# Designing a minibinder against a Teredinibacter turnerae lipoprotein

The target, a putative lipoprotein or perhaps one domain of it: MSFSINKNSALITVVCLLSACGTARLPEDLTTEFRTRITEGGLKHFEFRVLPVKYTAMFERGEIPPPEKEVVFTNGQRMQINTDALAKRNQKRLQGQIEKHMEISQYCREGYWVIDSNFYGVAPWLRGECNDLATPDDRQKFPDTIKRW

The starting binder, 71 residues long: QDFFELPPYFRDPQIRRAFRAFLRAYYRPDRPPPPLDPAQAAAVEETLADPEKRRQADALKEEYRPFYADE

Folding the sequences together gives this model.
């Protein structure tokens, strides 16, 4: 008796949780930007950003999207929630997307740590360092693409 | 520019991570770093008490200069 109830409840719960993953896919109007720099000492640095697709041409030219002004609002009904709620969404999105990127690129193979971040605005970003040091293959595969922050 | 080799003590990523507050305070003195947990704070204090490891920590800063210096 208890096995039948637990099986039905566990299966339903697992399916619902898997379907609710918020980091599975980017909206079609967003894309990612991954920039790297390997130091003389072999530290592997990166900058990872989520940004609107409309900035893709700027990225391909080596340009940085313009900074967006912070929205200043005095209306407590609509605007206050959107700024902080959007930053929390951006943080979760960046963290999920960079994990997928590291699995694909194999840039950080032993994890990483975040040096700095900005989760506000339309093009939020993470800056970090891999735990593992660069190999000669890494230096051939990952050119210096961090120009400025 | 002098050639740089990564100091042996700082080949350990746990040591480098513990120094994140030190690095941020050096390059971004206008942004307070997040607090270190007690184990990280003890590791930093122990490291800076050793003159040789302190010198290695100072040399490590230059590896981060291109990443932060032109704000």
């Amino acid at each position: 008796m208890s096995f039948s109830i637990n099986k039905n409840s566990a299966l339903i719960t697992v399916v619902c949780l898997l379907s609710a993953c918020g980091t599975a896919r980017l909206p079609e109007d967003l894309t990612t930007e991954f920039r790297t720099r390997i130091t003389e000492g072999g530290l592997k640095h990166f900058e990872f950003r989520v940004l609107p697709v409309k900035y893709t041409a700027m990225f391909e030219r080596g340009e940085i999207p313009p900074p967006e002004k912070e929205v200043v609002f005095t209306n407590g009904q609509r605007m206050q929630i959107n700024t902080d709620a959007l930053a929390k969404r951006n943080q979760k999105r960046l963290q999920g997307q960079i994990e997928k990127h590291m699995e694909i690129s194999q840039y950080c193979r032993e994890g990483y740590w975040v040096i700095d971040s900005n989760f506000y605005g339309v093009a939020p970003w993470l800056r970090g360092e891999c735990n593992d040091l660069a190999t000669p293959d890494d230096r051939q595969k990952f050119p210096d693409t961090i120009k400025r922050w | 520019q002098d050639f740089f080799e990564l100091p042996p003590y700082f080949r350990d990523p746990q040591i480098r991570r513990a120094f994140r507050a030190f690095l941020r305070a050096y390059y971004r003195p206008d942004r307070p770093p997040p607090p270190l947990d007690p184990a990280q704070a003890a590791a930093v204090e122990e490291t800076l008490a050793d003159p040789e490891k302190r010198r290695q920590a100072d040399a490590l800063k230059e590896e981060y200069r291109p990443f932060y210096a032109d704000e």

The site is a set of target strands bearing L43, H45, W113, I115, D116, R127 and E129, with loops around them. The binder meets it with helices 1 and 3 and adjoining loops. Every structure and effect on binding here is a model's presumably reasonable guess, and none has been measured.

Each round mutates the incumbent, the best design so far. Mutations always refer to the binder.

## The helices and the N-terminal loop

Round 1. What does R17Q/A43L/A69Q do to the starting design?

Prediction: It ranks far higher and becomes the incumbent. In helix 1, Q17 rests against the target's W113 as arginine did, but without the charge. Binder positions 43 (helix 2) and 69 (helix 3) make no lasting contact before or after, while binder F4 newly reaches target E40. These modest differences explain little of the gain.

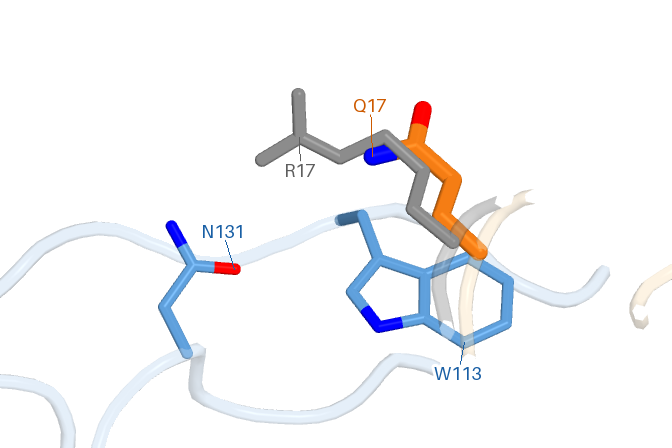
R17Q beside target W113 and N131, with the old side chain gray, the new one orange and target residues blue. Here and below, any dashes link polar atoms that lie close in one sampled model; some don't hold up in repeat predictions, and the text doesn't count them.

Round 2. How does R24T/F67Y/Y68I fare?

Prediction: It ranks far lower. Binder positions 24 (helix 1) and 68 (helix 3) lose their light touch on target I115. Y67, also in helix 3, keeps the target's H45 and I115 but trades R127 for W149. Any of the three could be responsible.

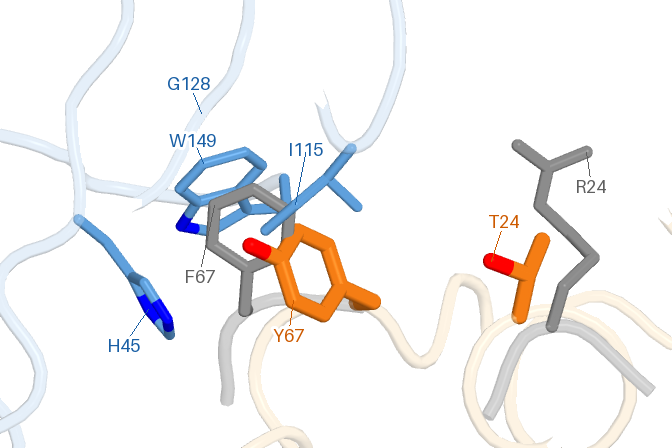
F67Y and R24T near target H45, I115 and W149, with the old binder overlaid on the new pose.

Round 3. What follows from L6M/R11V/Q17N?

Prediction: The complex is strongly destabilized, and the model cannot place the binder reliably. In the incumbent, loop residues L6 and R11 both lean on target L133, and Q17 meets W113. Shortening residues 11 and 17 may put those partners out of reach.

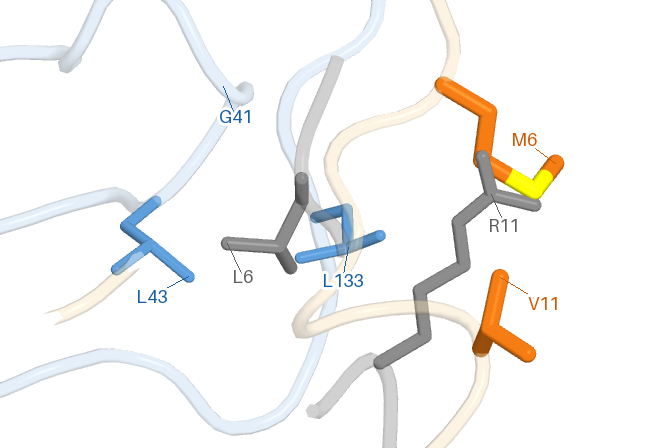
L6M and R11V near target G41, L43 and L133, with the variant superposed on the earlier pose.

Round 4. Where does D2E/P66I/F67Y rank?

Prediction: Below the incumbent. The longer E2 brings its negative charge close to target E40, a plausible repulsion. I66 touches target R37 as proline did. Y67 hydrogen-bonds to target H45 and reaches W149, but leaves I115 and R127.

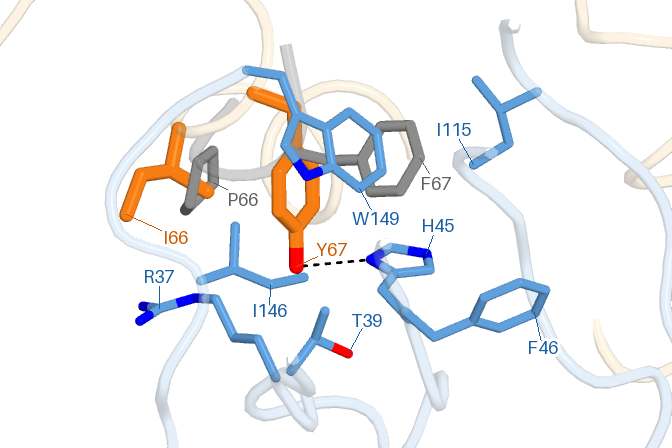
F67Y and P66I among target R37, H45, I115 and W149.

Round 5. What happens with F4G alone?

Prediction: This mutation stabilizes the complex and is carried forward. The phenylalanine lay against target E40 and G41, which glycine only grazes, and binder P66 gains a backbone hydrogen bond to target R37. A bulky ring beside this polar loop may hinder the binder's seating more than it helps.

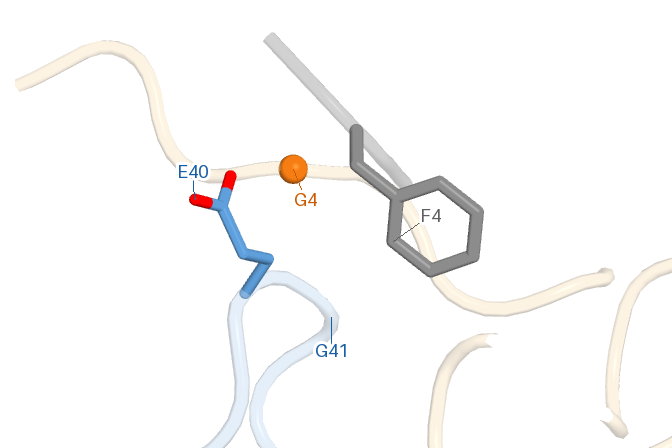
F4G beside target E40 and G41.

Round 6. What is the effect of R16H?

Prediction: The design ranks far lower. In helix 1, R16 lay against target L43, formed a salt bridge with E129 and hydrogen-bonded to the N131 backbone. Histidine keeps none of this and meets W113 instead as the binder moves. Being shorter and mostly neutral, it probably cannot match arginine's reach or charge.

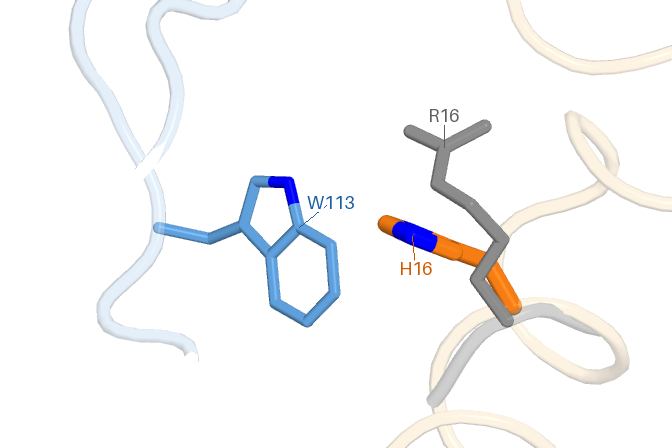
R16H beside target W113, with the old binder overlaid on the new pose.

Round 7. And next door, Q17D?

Prediction: Q17D destabilizes the complex. Aspartate loses target W113, the binder repositions, and its R11 and P13 leave target L133 and N131. A short, charged side chain seems a poor partner for the tryptophan ring, which both glutamine and arginine can reach.

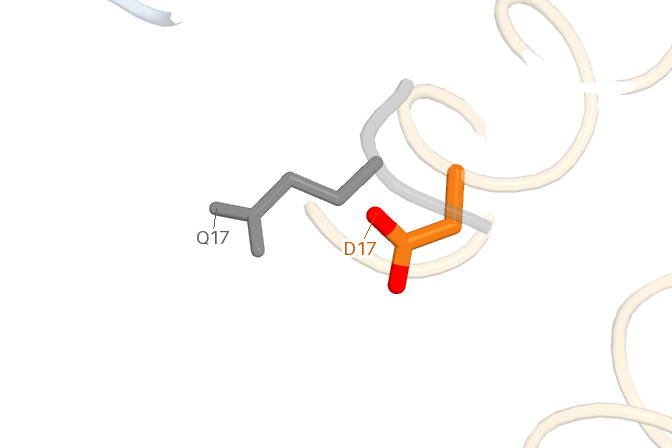
Q17D, with the old binder overlaid on the new pose and no target residue near enough to draw.

Round 8. How does G4A compare?

Prediction: The ranking is essentially unchanged, so glycine stays. Alanine sits against target E40, and their backbones form a hydrogen bond. The added contact brings no clear benefit, and it suggests that small size matters here more than glycine's flexibility.

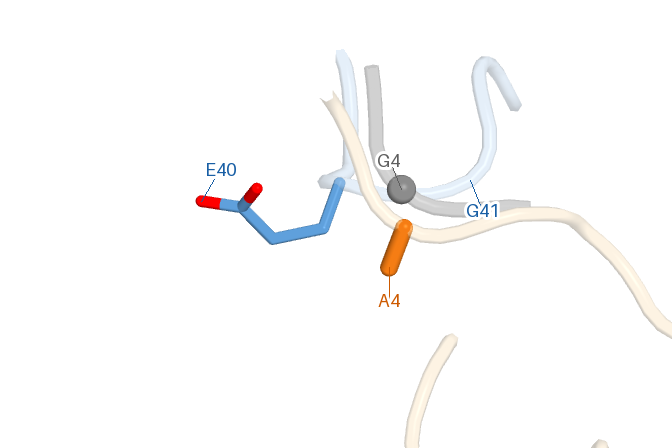
G4A beside target E40 and G41.

## Helix 3 and the contacts around it

Round 9. What does E63R/F67Y/D70E do?

Prediction: It ranks far lower, with no dependable placement of the binder. In the incumbent, E63 in helix 3 hydrogen-bonds to target T39 and the G41 backbone, and D70 in the tail forms a salt bridge with target R37. Reversing one charge and extending the other could upset both. F67Y again accompanies a decline, though never in isolation.

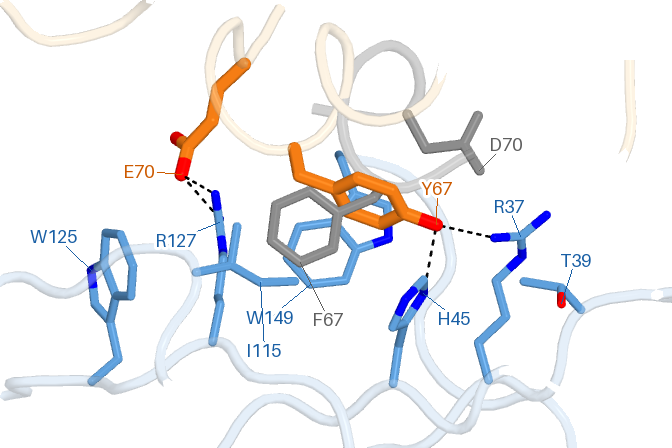
F67Y and D70E near target R37, H45, I115, R127 and W149.

Round 10. What comes of R16K/F67T?

Prediction: The pair greatly destabilizes the complex and leaves its geometry uncertain. Lysine retains the charge suited to target E129 but lacks arginine's broad hydrogen-bonding head. Threonine offers much less surface than phenylalanine to the target's H45, I115, R127 and W149. Either loss could matter.

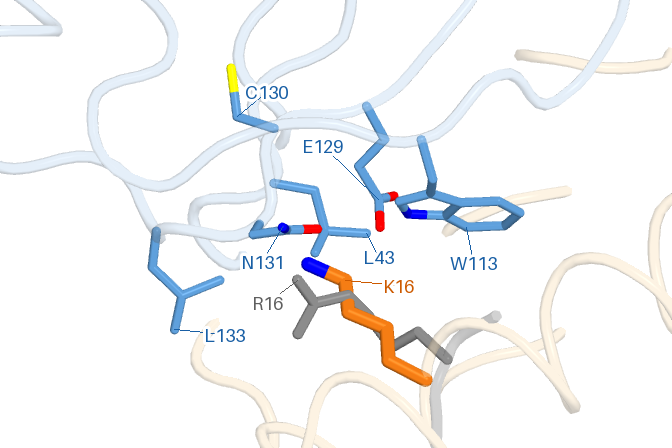
R16K near target L43, E129 and N131, with the variant superposed on the earlier pose.

Round 11. How about G4F/K53F/Q69A?

Prediction: This design falls far below the incumbent. The restored F4 returns to target E40 and G41, and binder P66 loses its hydrogen bond to target R37, mirroring round 5. Helix 3 positions 53 and 69 have no lasting contact either way, although they may contribute indirectly.

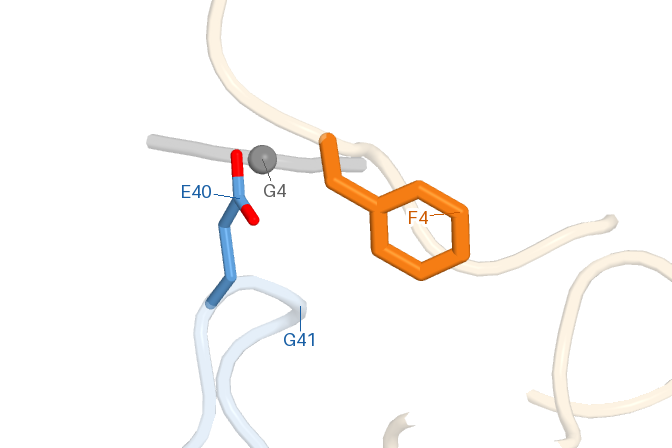
G4F beside target E40 and G41.

Round 12. What is the result of E63F/F67I?

Prediction: The pair stabilizes the complex, giving a new incumbent. F63 gives up glutamate's hydrogen bonds to lie against target L43, a natural nonpolar match. I67 keeps the target's H45, I115, R127 and W149 and adds a backbone hydrogen bond to R127. The binder settles differently, with its R24 bonding to the target's I115 backbone, R28 pairing with D116 and Y64 reaching W113. The two mutations cannot be credited separately.

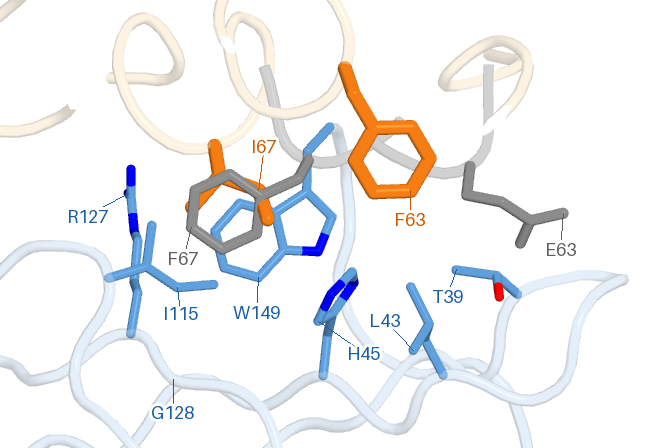
F67I and E63F among target L43, H45, I115, R127 and W149.

Round 13. Where does R24H/I67T land?

Prediction: It ranks lower. H24 loses the hydrogen bond to the target's I115 backbone and only brushes I115 and D116. T67 keeps its other partners but no longer reaches target H45, and the binder shifts. A smaller, more polar residue may fill this spot less well.

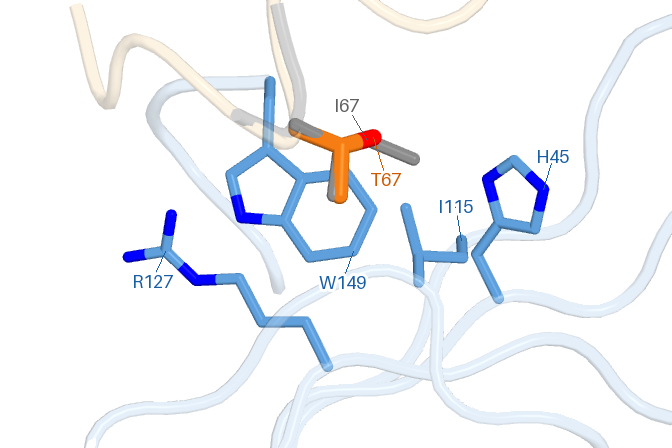
I67T among target H45, I115, R127 and W149.

Round 14. What about Q17I/R31L/Y64K?

Prediction: It ranks much lower, and no trustworthy arrangement emerges. In the incumbent, Y64 in helix 3 covers target W113 and I115 while hydrogen-bonding to E129, a double role that lysine is unlikely to fill. Q17 also touched W113, whereas loop residue R31 only skimmed target S117, N118 and Y120. Y64K is a reasonable suspect, but it does not act alone.

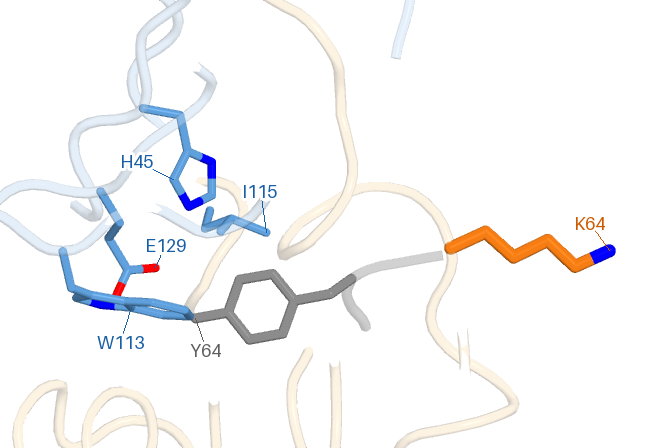
Y64K near target W113, I115 and E129, with the variant superposed on the earlier pose.

Round 15. How does F63L/I67A perform?

Prediction: The complex is destabilized. L63 still meets target L43, but A67 loses contact with H45 and the side chain of R127, keeping its backbone hydrogen bond. As the binder moves, its D70 loses a backbone bond to target R127. Less nonpolar bulk is a plausible cause.

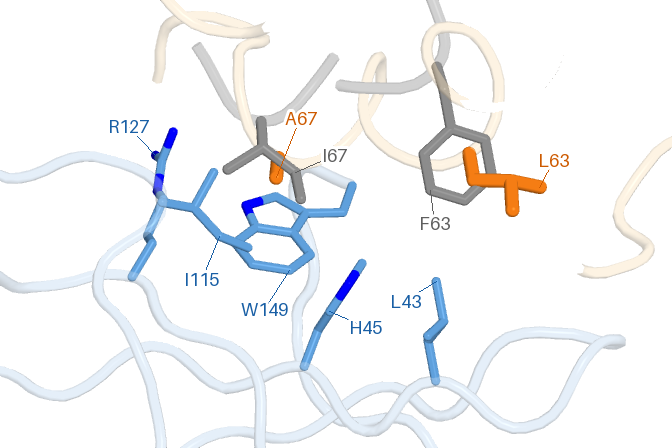
I67A and F63L near target L43, H45, I115 and W149.

## The rim of the interface

Round 16. What does P13V/L23F change?

Prediction: The design ranks about level, and the incumbent stays. In helix 1, V13 and F23 turn glancing contacts with target N131 and W113, respectively, into closer ones. Binder E5 also gains hydrogen bonds to target T39 and G41. More contact does not necessarily improve a design.

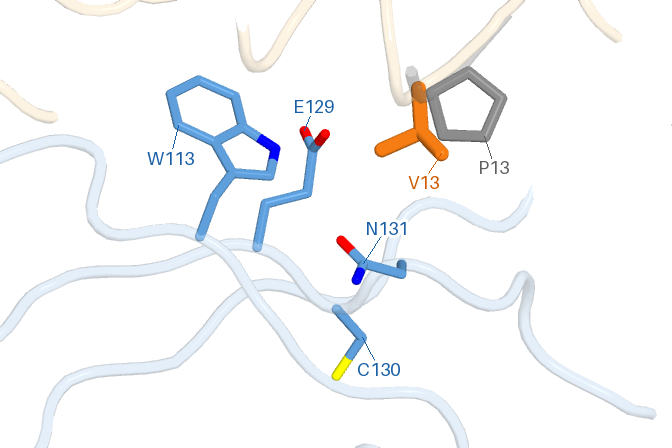
P13V near target W113, E129 and N131.

Round 17. What happens with D70N?

Prediction: It destabilizes the complex. D70 formed salt bridges with target R127 and R148. Asparagine has nearly the same shape and still makes backbone hydrogen bonds here, but the salt bridges disappear and the binder shifts. The negative charge is probably what this arginine-rich edge favors.

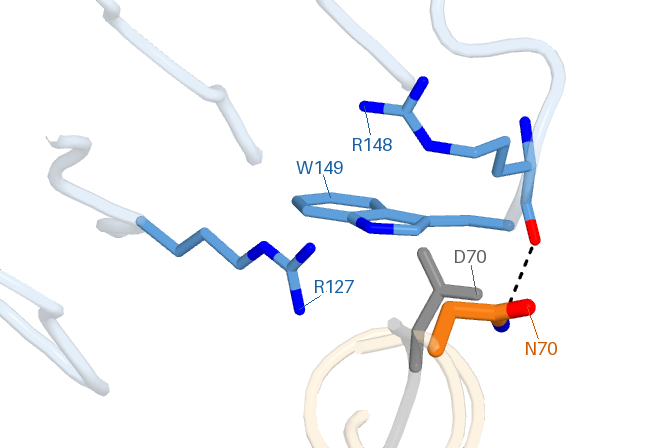
D70N beside target R127, R148 and W149.

Round 18. How does Q17R/R24E/Y68L rank?

Prediction: Lower than the incumbent. R17 still touches target W113. E24 loses contact with the target, perhaps repelled by its D116. L68 stays against target I115 but loses D116 and tyrosine's hydrogen bond to the I115 backbone. The binder is displaced, and no single cause can be identified.

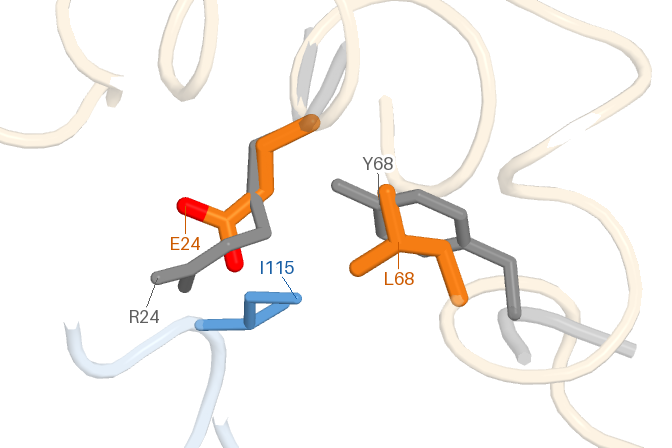
R24E and Y68L near target I115, with the old binder overlaid on the new pose.

Round 19. What is the outcome of L6I/R24A?

Prediction: Stability is about the same, and the incumbent is kept. I6 touches target L43 as leucine did. A24 loses arginine's contacts with target I115 and D116, while binder R31 forms a salt bridge with D116, possibly compensating. R24 therefore looks dispensable, and its loss alone may not explain the earlier declines.

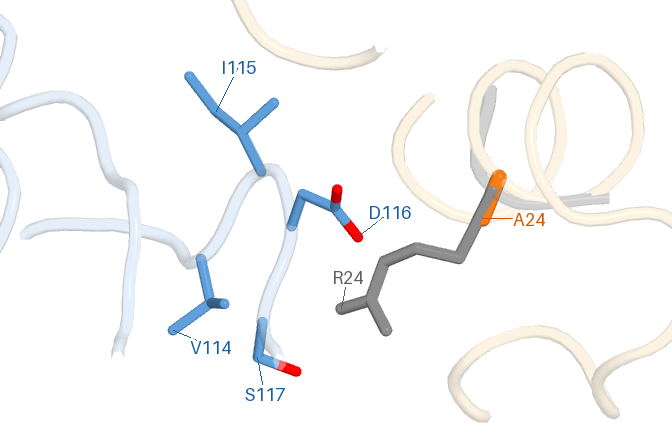
R24A near target V114, I115, D116 and S117.

## What this target wants

The best design comes from round 12 and carries F4G/R17Q/A43L/E63F/F67I/A69Q. It ranks far above the start, with a confidently modelled interface.

Its sequence: QDFGELPPYFRDPQIRQAFRAFLRAYYRPDRPPPPLDPAQAALVEETLADPEKRRQADALKEFYRPIYQDE

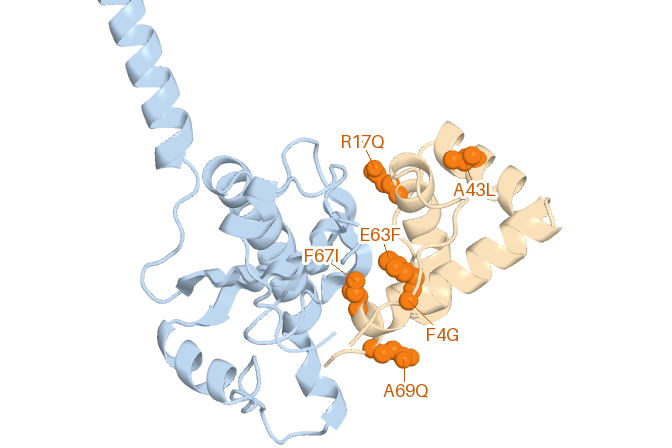
The whole final complex, with the target pale blue, the binder pale orange and side chains that differ from the start shown as orange spheres.

Mutations made singly give the clearest advice. The predictions favor arginine at binder position 16, opposite target E129, and aspartate at 70, opposite R127 and R148. They prefer glutamine to aspartate at 17, against target W113, and glycine or alanine at 4, beside E40 and G41.

On evidence from combined mutations, they favor a nonpolar face on helix 3, with phenylalanine at 63 against target L43 and isoleucine at 67 among H45, I115, R127 and W149. Binder tyrosines 64 and 68 add ring contacts and hydrogen bonds, to target E129 and the I115 backbone respectively. A binder arginine near target D116 may help, but it apparently need not be R24.

The predictions argue against histidine at binder position 16, aspartate at 17, a bulky ring at 4 and losing the charge at 70. Less certainly, they disfavor tyrosine, threonine or alanine at 67 and lysine at 64. Added bulk at 13 and 23 brings no predicted gain.